The chemical problem at this site is that a greasy helical surface lies beside loops full of charged side chains and backbone polar groups. A binder has to cover the first without burying the second unpartnered. The target is a DUF3658 domain-containing protein from Paraburkholderia domus, possibly just one domain of it, and the binder is a nanobody. All structures and changes in binding described here are predictions, with no measurement behind them.

Target sequence: MKKDLEGNRSSARSFALTPSQQGIVDKLDEPALREIDAAILKNVSQDWRKVAMVVGLAMLELKNRVRGIPDVFYSQRVTVLAEQGSIEASGDLMQMQQCEVRLRSRQ

Starting nanobody: QVQLVESGGGLVQAGGSLRLSCAASGITDSILRMGWYRQAPGKERELVAGIERLSDATYYADSVKGRFTISRDNAKNTVYLQMNSLKPEDTAVYYCAALVIGGEPSEYWGQGTQVTVSS

The predicted pose of the binder on its target:
Amino acid sequence: MKKDLEGNRSSARSFALTPSQQGIVDKLDEPALREIDAAILKNVSQDWRKVAMVVGLAMLELKNRVRGIPDVFYSQRVTVLAEQGSIEASGDLMQMQQCEVRLRSRQ
Amino acid sequence: QVQLVESGGGLVQAGGSLRLSCAASGITDSILRMGWYRQAPGKERELVAGIERLSDATYYADSVKGRFTISRDNAKNTVYLQMNSLKPEDTAVYYCAALVIGGEPSEYWGQGTQVTVSS
């Protein structure tokens, strides 16, 4: 179908990385990923917070942020953290303005 | 891209009130927060008040708490700063700012509006 490629492009804000962005991401080492994850976790609290807000703050607060890595990758890291059990998620993690996260409850 | 249009500044006597408005246009669904900063002559720019678009969270500088109120009209993508009990120390250029996320976080700034409080 002619529109398959344009359909992917006509999705408003696609959460897929471009090939150039993927190339940058593929070169991240483990310390860089840990730094990104730590910045994300610093902005998650016991209260529900929109993923978009967590990601935006994390990106602004990283002083040596790798250029060219977009908000979508940070949202993917939020998904990884939720899958690992570090945080709770409510809603569709691919919808970062609607999805919310919080620190996991403890006793 | 986001454009910010400010209005409401001016000259007012101490003890008076002003209401600043900042209308956002462009790709406004990516705005995370909007707020007001001010810069007096010879001083650094300082946060006055802010409001998050996706929640009800507001925040204020200590020097304006209880006197200033930030609010928003989501239908118009507009934030307001109600400034009551104005003091000469509030004299400054007031800037609207928007934090936007859309690939990269960006801050957009209005042109600034002068608020002058006479004693």

Numbering runs sequentially along each chain, not by an antibody scheme. At the start, CDR1 places Leu32 against target Ala52 and Met53, while the Asp29 backbone hydrogen-bonds to target Gln97. In CDR2, Glu52 forms a salt bridge with target Arg49, and Leu54 rests on target Lys50 and Gln97. CDR3 covers target Met59 and Leu60 and makes polar contacts with target Arg65 and Asp71.

The first variant, Ser30Ala + Leu32Glu, ranks worse than the start and has no reliable pose. Ser30 only grazes target Gln97, whereas Leu32 lies on target Ala52 and Met53. A carboxylate on that nonpolar patch is the likelier problem, though the edits are not separated.

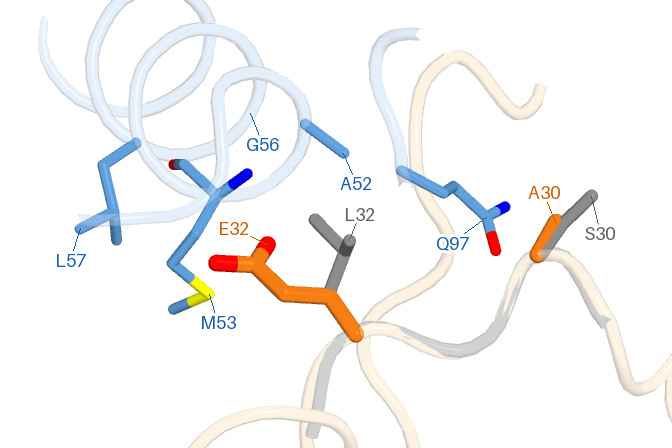
Ser30Ala + Leu32Glu overlaid on the earlier pose near target Ala52, Met53 and Gln97, with old side chains gray, new ones orange and target residues blue. In every panel, a dashed line is a polar contact in that particular model; a bond that most other predictions lack is treated as absent in the text.

Leu54Phe also scores below the start. The leucine contacts target Lys50 and Gln97, but the phenylalanine cannot be placed with confidence, so the contacts offer no explanation.

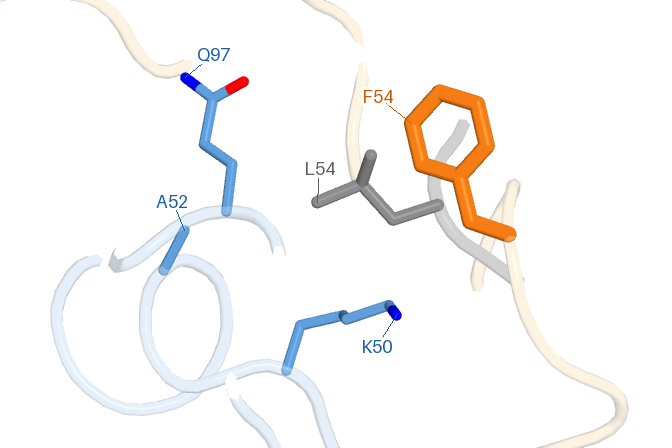
Leu54Phe beside target Lys50, Ala52 and Gln97.

Gly102Tyr ranks far better and becomes the running best. The glycine hardly reaches target Asp71, while the tyrosine lies against target Arg13, and binder Arg33 picks up target Met53. Aromatic rings pair well with arginine, so this new contact plausibly accounts for the gain.

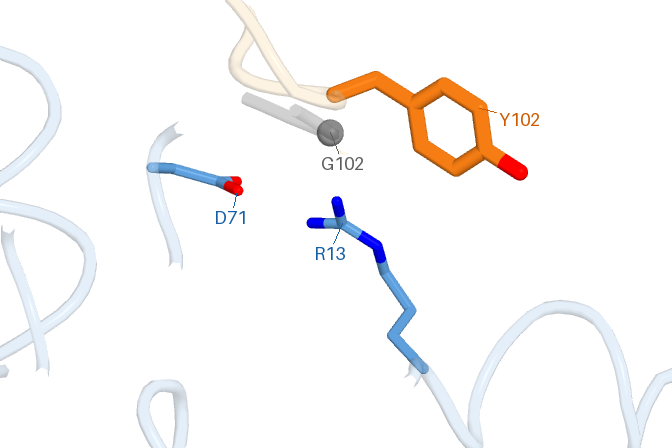
Gly102Tyr with target Arg13 and Asp71.

Pro105Leu is predicted to be damaging relative to that design. Leucine keeps proline's contacts with target Met59 and Leu60 but misses Arg65. Binder Arg33 also leaves target Met53, and binder Leu54 leaves target Gln97. Proline's rigidity may help hold CDR3 in shape.

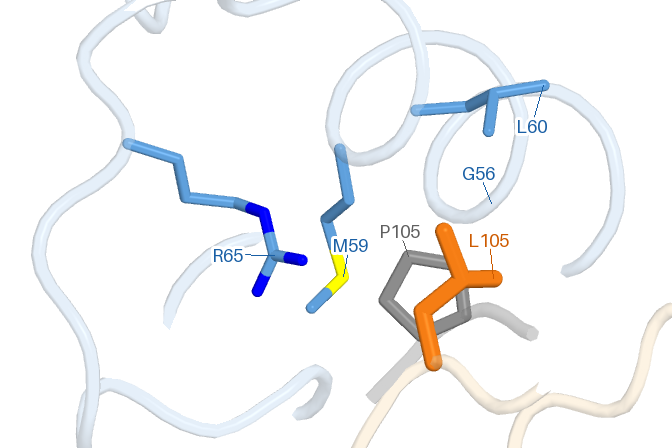
Pro105Leu with target Met59, Leu60 and Arg65.

Leu32Phe + Leu54Tyr scores far above the running best and replaces it, with Tyr102 carried along. Phe32 gives up target Ala52 but spans Met53, Gly56, Leu57 and Leu60; the glycine presumably leaves room for a ring on the helix. Tyr54 trades target Gln97 for Ala52 and Met53 while keeping Lys50. Binder Ile101 gains target Gly56 and Leu60, and binder Glu104 hydrogen-bonds to the target Gly68 backbone. Broader nonpolar coverage seems to outweigh losing the Glu52 salt bridge and the Glu52 and Arg33 contacts with target Met53, but neither edit can take the credit alone.

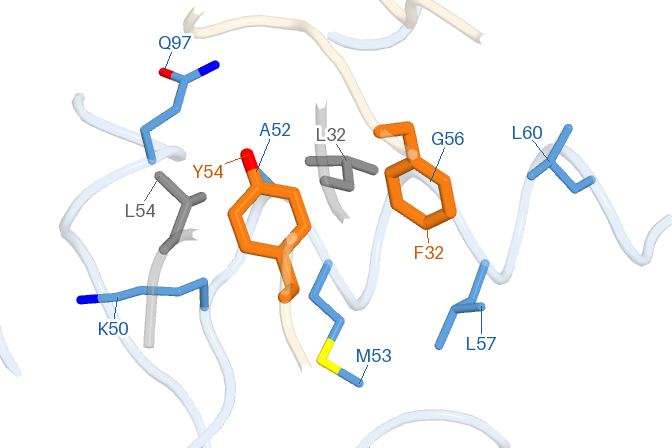
Leu32Phe + Leu54Tyr among target Lys50, Ala52, Met53, Gly56, Leu57 and Leu60.

Against this new running best, Tyr54Phe + Ile101Lys ranks far worse, with no trustworthy pose. Ile101 sits on target Gly56, Leu60 and Asp71. Despite the nearby aspartate, lysine probably suits that largely nonpolar spot poorly, although the lost Tyr54 hydroxyl may contribute.

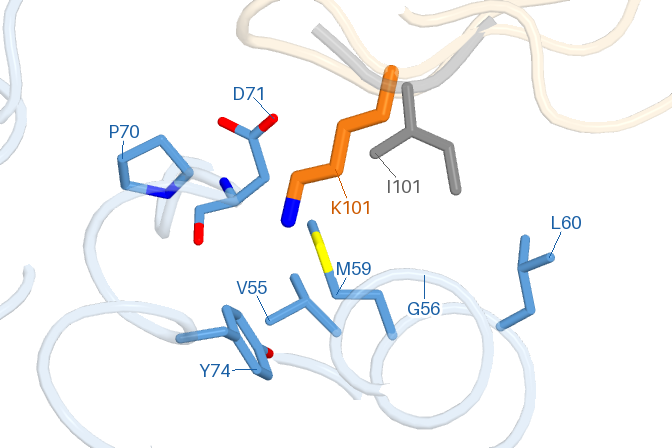
Ile101Lys overlaid on the earlier pose near target Gly56, Leu60 and Asp71.

Gly103Phe + Glu104Asp scores below the running best. Phe103 touches target Gln21, Gly68 and Pro70 but loses glycine's backbone hydrogen bonds to Asp71, whose backbone now pairs with binder Tyr102. The shorter Asp104 keeps target Arg65 and Gly68 and meets Arg67, yet drops the hydrogen bond to the Ile69 backbone. The added packing apparently does not repay the disturbed polar network.

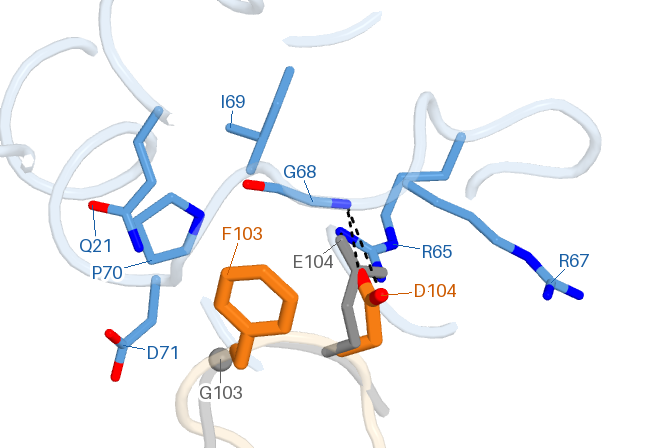
Gly103Phe + Glu104Asp with target Gln21, Arg65, Gly68, Ile69, Pro70 and Asp71.

Tyr54Phe + Tyr102Leu is predicted to be damaging. The binder shifts, and its Arg53 gains a hydrogen bond to target Gln97. Phe54 retains tyrosine's partners, but Leu102 only brushes target Arg13 and Asp71, so weaker packing on the arginine is one possible cost.

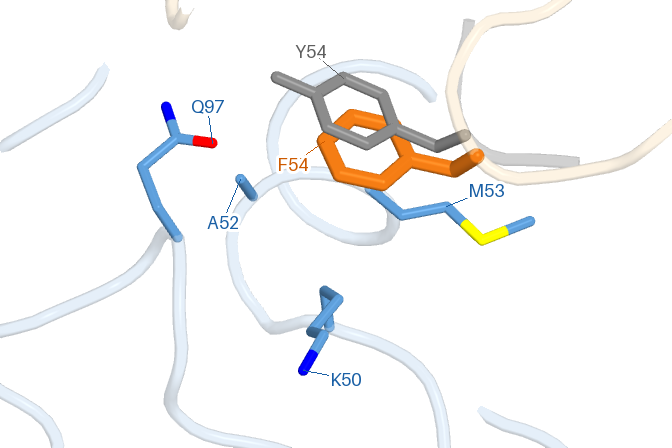
Tyr54Phe with target Lys50, Ala52, Met53 and Gln97.

Phe32Tyr + Pro105Ser falls far below the running best, and its placement is uncertain. One edit brings a hydroxyl toward the greasy patch around target Leu57 and Leu60; the other removes proline's rigid contact with Leu60. Either could be responsible.

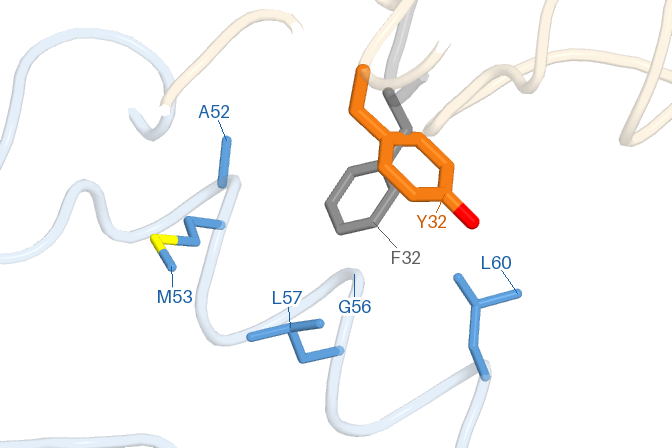
Phe32Tyr overlaid on the earlier pose near target Met53, Gly56, Leu57 and Leu60.

Ser30Asn + Glu104Leu ranks far worse and gives no dependable pose. Ser30 is peripheral, but Glu104 pairs with target Arg65 and hydrogen-bonds to the Gly68 and Ile69 backbone. Leucine's side chain can do neither, making it the stronger suspect.

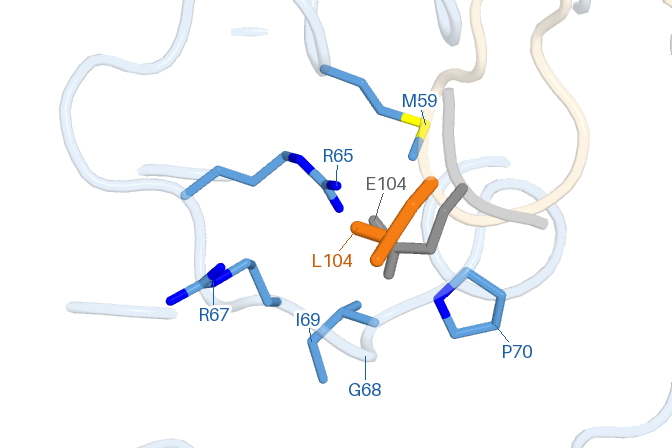
Glu104Leu overlaid on the earlier pose near target Arg65, Gly68 and Ile69.

On its own, Tyr54Ser is predicted to be severely damaging. The pose moves, leaving serine against target Leu57 instead of Lys50, Ala52 and Met53. Binder Ile101 loses target Asp71 and binder Pro105 loses target Leu60, suggesting that Tyr54 helps seat the whole nanobody.

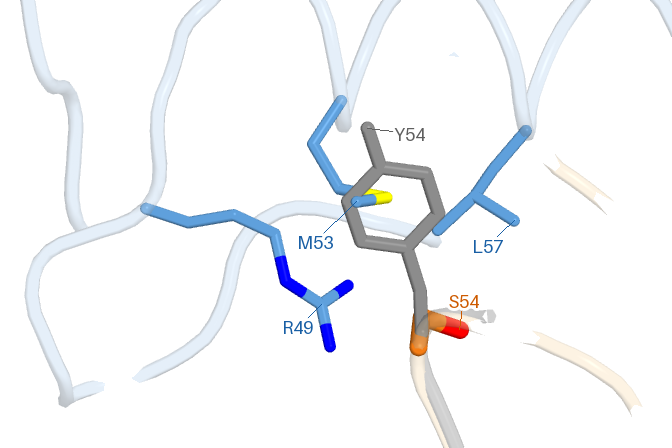
Tyr54Ser with target Arg49, Met53 and Leu57, the old binder overlaid on the new pose.

Asp29Leu + Ser30Asn scores far below the running best, without a credible pose. Both original residues only skim target Gln97 in that design, so their contacts do not explain the drop.

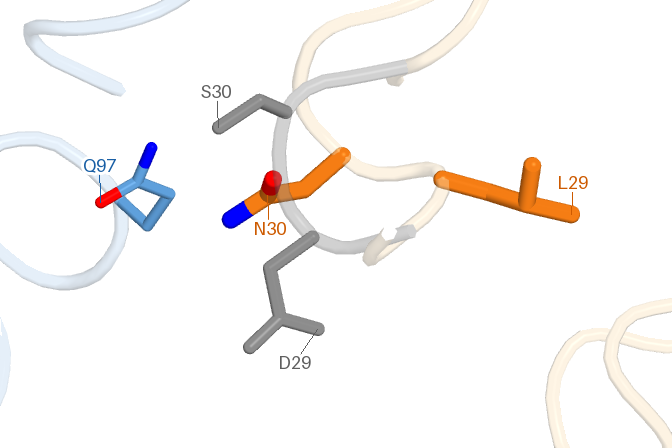
Asp29Leu + Ser30Asn overlaid on the earlier pose near target Gln97.

Asp29Leu + Tyr102Phe likewise ranks far worse and cannot be positioned reliably. Position 102 keeps a ring that could meet target Arg13, while position 29 loses its charge at the rim. Their effects cannot be disentangled here.

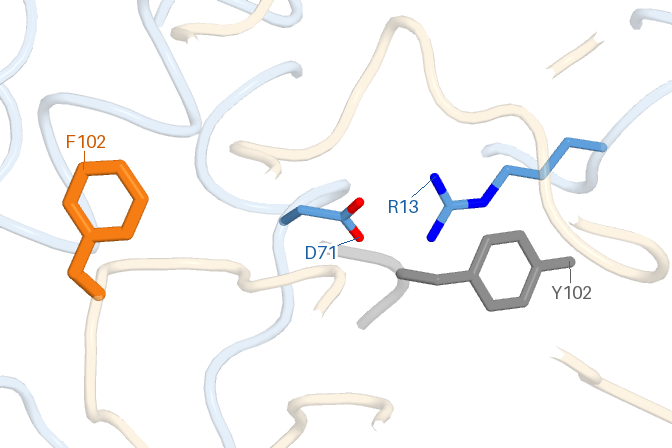
Tyr102Phe overlaid on the earlier pose near target Arg13 and Asp71.

Asp29Met alone scores far below the running best, again with an unresolved pose. This isolates a position that makes almost no target contact. The aspartate may support the shape of CDR1, or an exposed hydrophobic replacement may be unfavorable.

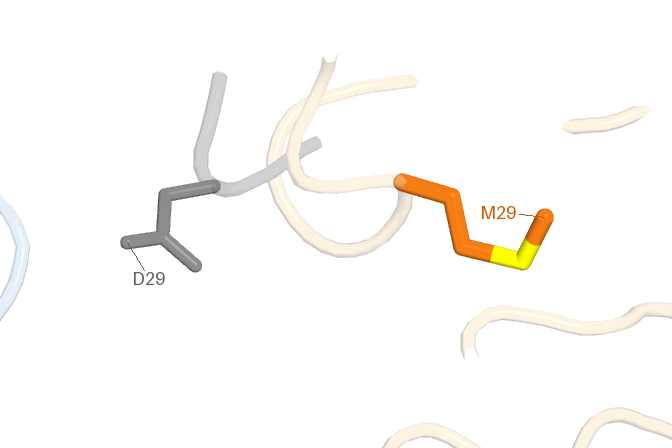
Asp29Met overlaid on the earlier pose, with no target residue close enough to draw.

Tyr102Asp + Gly103Trp is predicted to be strongly damaging. Asp102 abandons target Arg13 despite its opposite charge and bonds backbone to backbone with Asp71. Trp103 exchanges glycine's Asp71 bonds for a backbone hydrogen bond to target Arg65 and packing on Gly68 and Pro70. Binder Glu104 also loses target Ile69, so CDR3 appears to slip out of register.

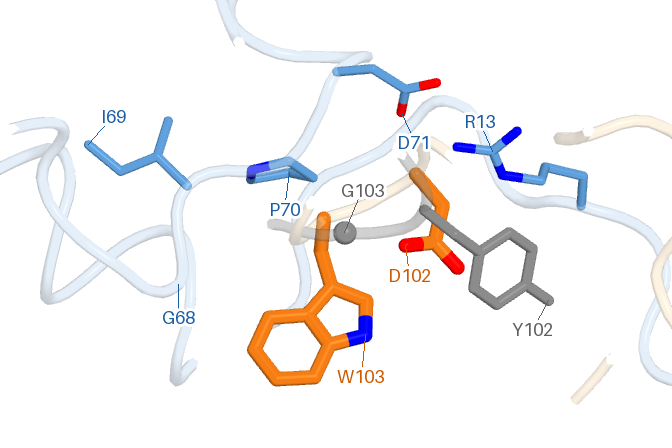
Tyr102Asp + Gly103Trp with target Arg13, Gly68, Pro70 and Asp71.

Phe32Leu + Gly103Phe ranks far worse. In a shifted pose, Leu32 returns to target Ala52 and Met53 and the Glu52 salt bridge reappears, but binder Tyr54 loses both of those helix contacts. Phe103 keeps the bonds to target Asp71 and adds Arg13. That points toward reduced helix coverage as the cost, without isolating it.

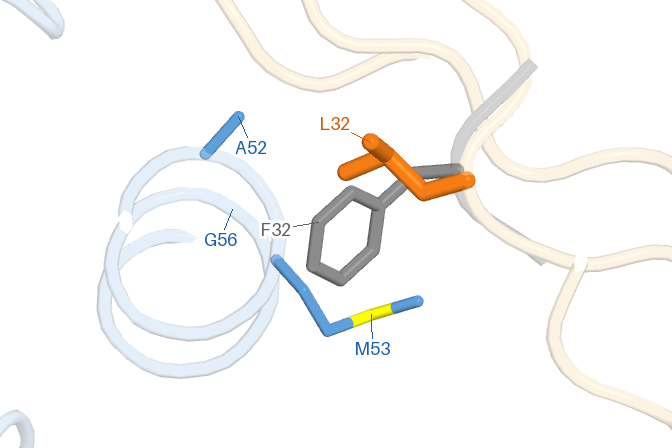
Phe32Leu with target Ala52, Met53 and Gly56, the old binder overlaid on the new pose.

Tyr54Glu + Ile101Thr scores far below the running best, and no convincing pose emerges. Glutamate could in principle pair with target Lys50, but both edits put polar groups where a ring and an aliphatic chain cover nonpolar target surface.

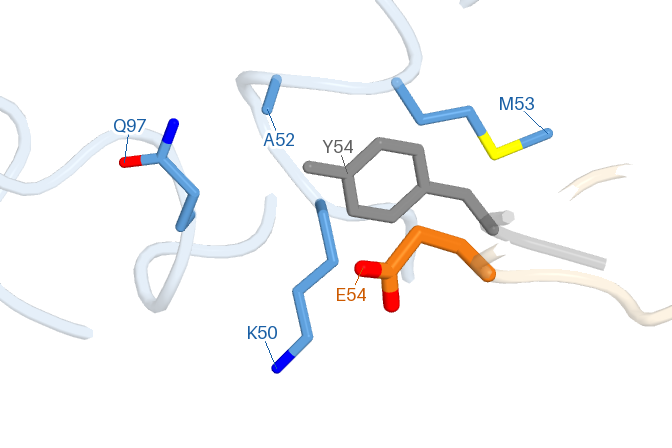
Tyr54Glu overlaid on the earlier pose near target Lys50, Ala52 and Met53.

Tyr54Phe + Tyr102Phe ranks worse. Both rings keep their target partners, though the pose shifts. At least one hydroxyl seems to matter, but the contacts do not show which or why.

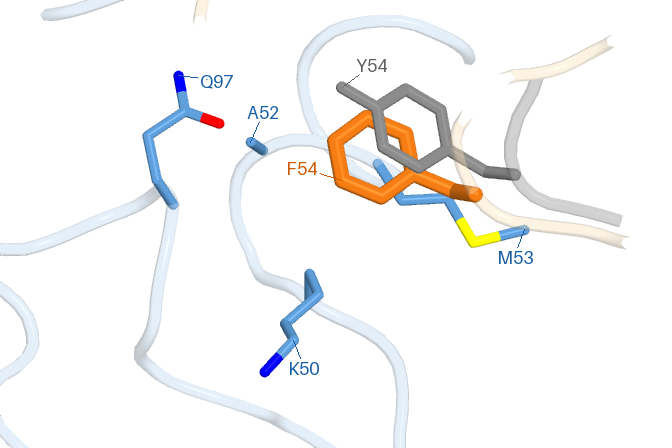
Tyr54Phe beside target Lys50, Ala52, Met53 and Gln97.

The best design overall is Leu32Phe + Leu54Tyr + Gly102Tyr, which ranks far better than the start and has a confidently predicted interface.

Final nanobody: QVQLVESGGGLVQAGGSLRLSCAASGITDSIFRMGWYRQAPGKERELVAGIERYSDATYYADSVKGRFTISRDNAKNTVYLQMNSLKPEDTAVYYCAALVIYGEPSEYWGQGTQVTVSS

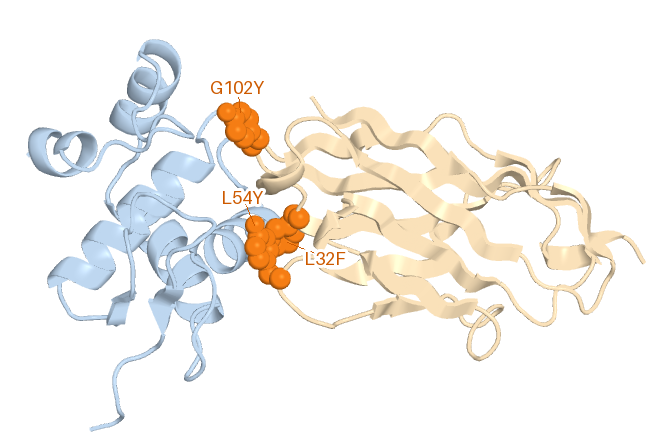
The final complex, with the target pale blue, the binder pale orange and the side chains that differ from the start as orange spheres.

For this target, the predictions favor broad nonpolar coverage of the helix. Binder Phe32 lies across target Met53 through Leu60, together with Tyr54 on target Lys50, Ala52 and Met53, while binder Leu99, Ile101 and Pro105 gather around target Leu60. At the loops, they favor tyrosine at binder position 102 against target Arg13, glycine at 103 with its backbone bonded to target Asp71, and glutamate at 104 to reach target Arg65 and the neighboring backbone.

They argue against a small residue at binder position 54, replacing Pro105, and making Asp29 hydrophobic. With less certainty, because those edits come in pairs, they also disfavor polar or charged residues at 32 and 101, bulk at 103, a nonpolar residue at 104, and stripping the hydroxyls from both tyrosines.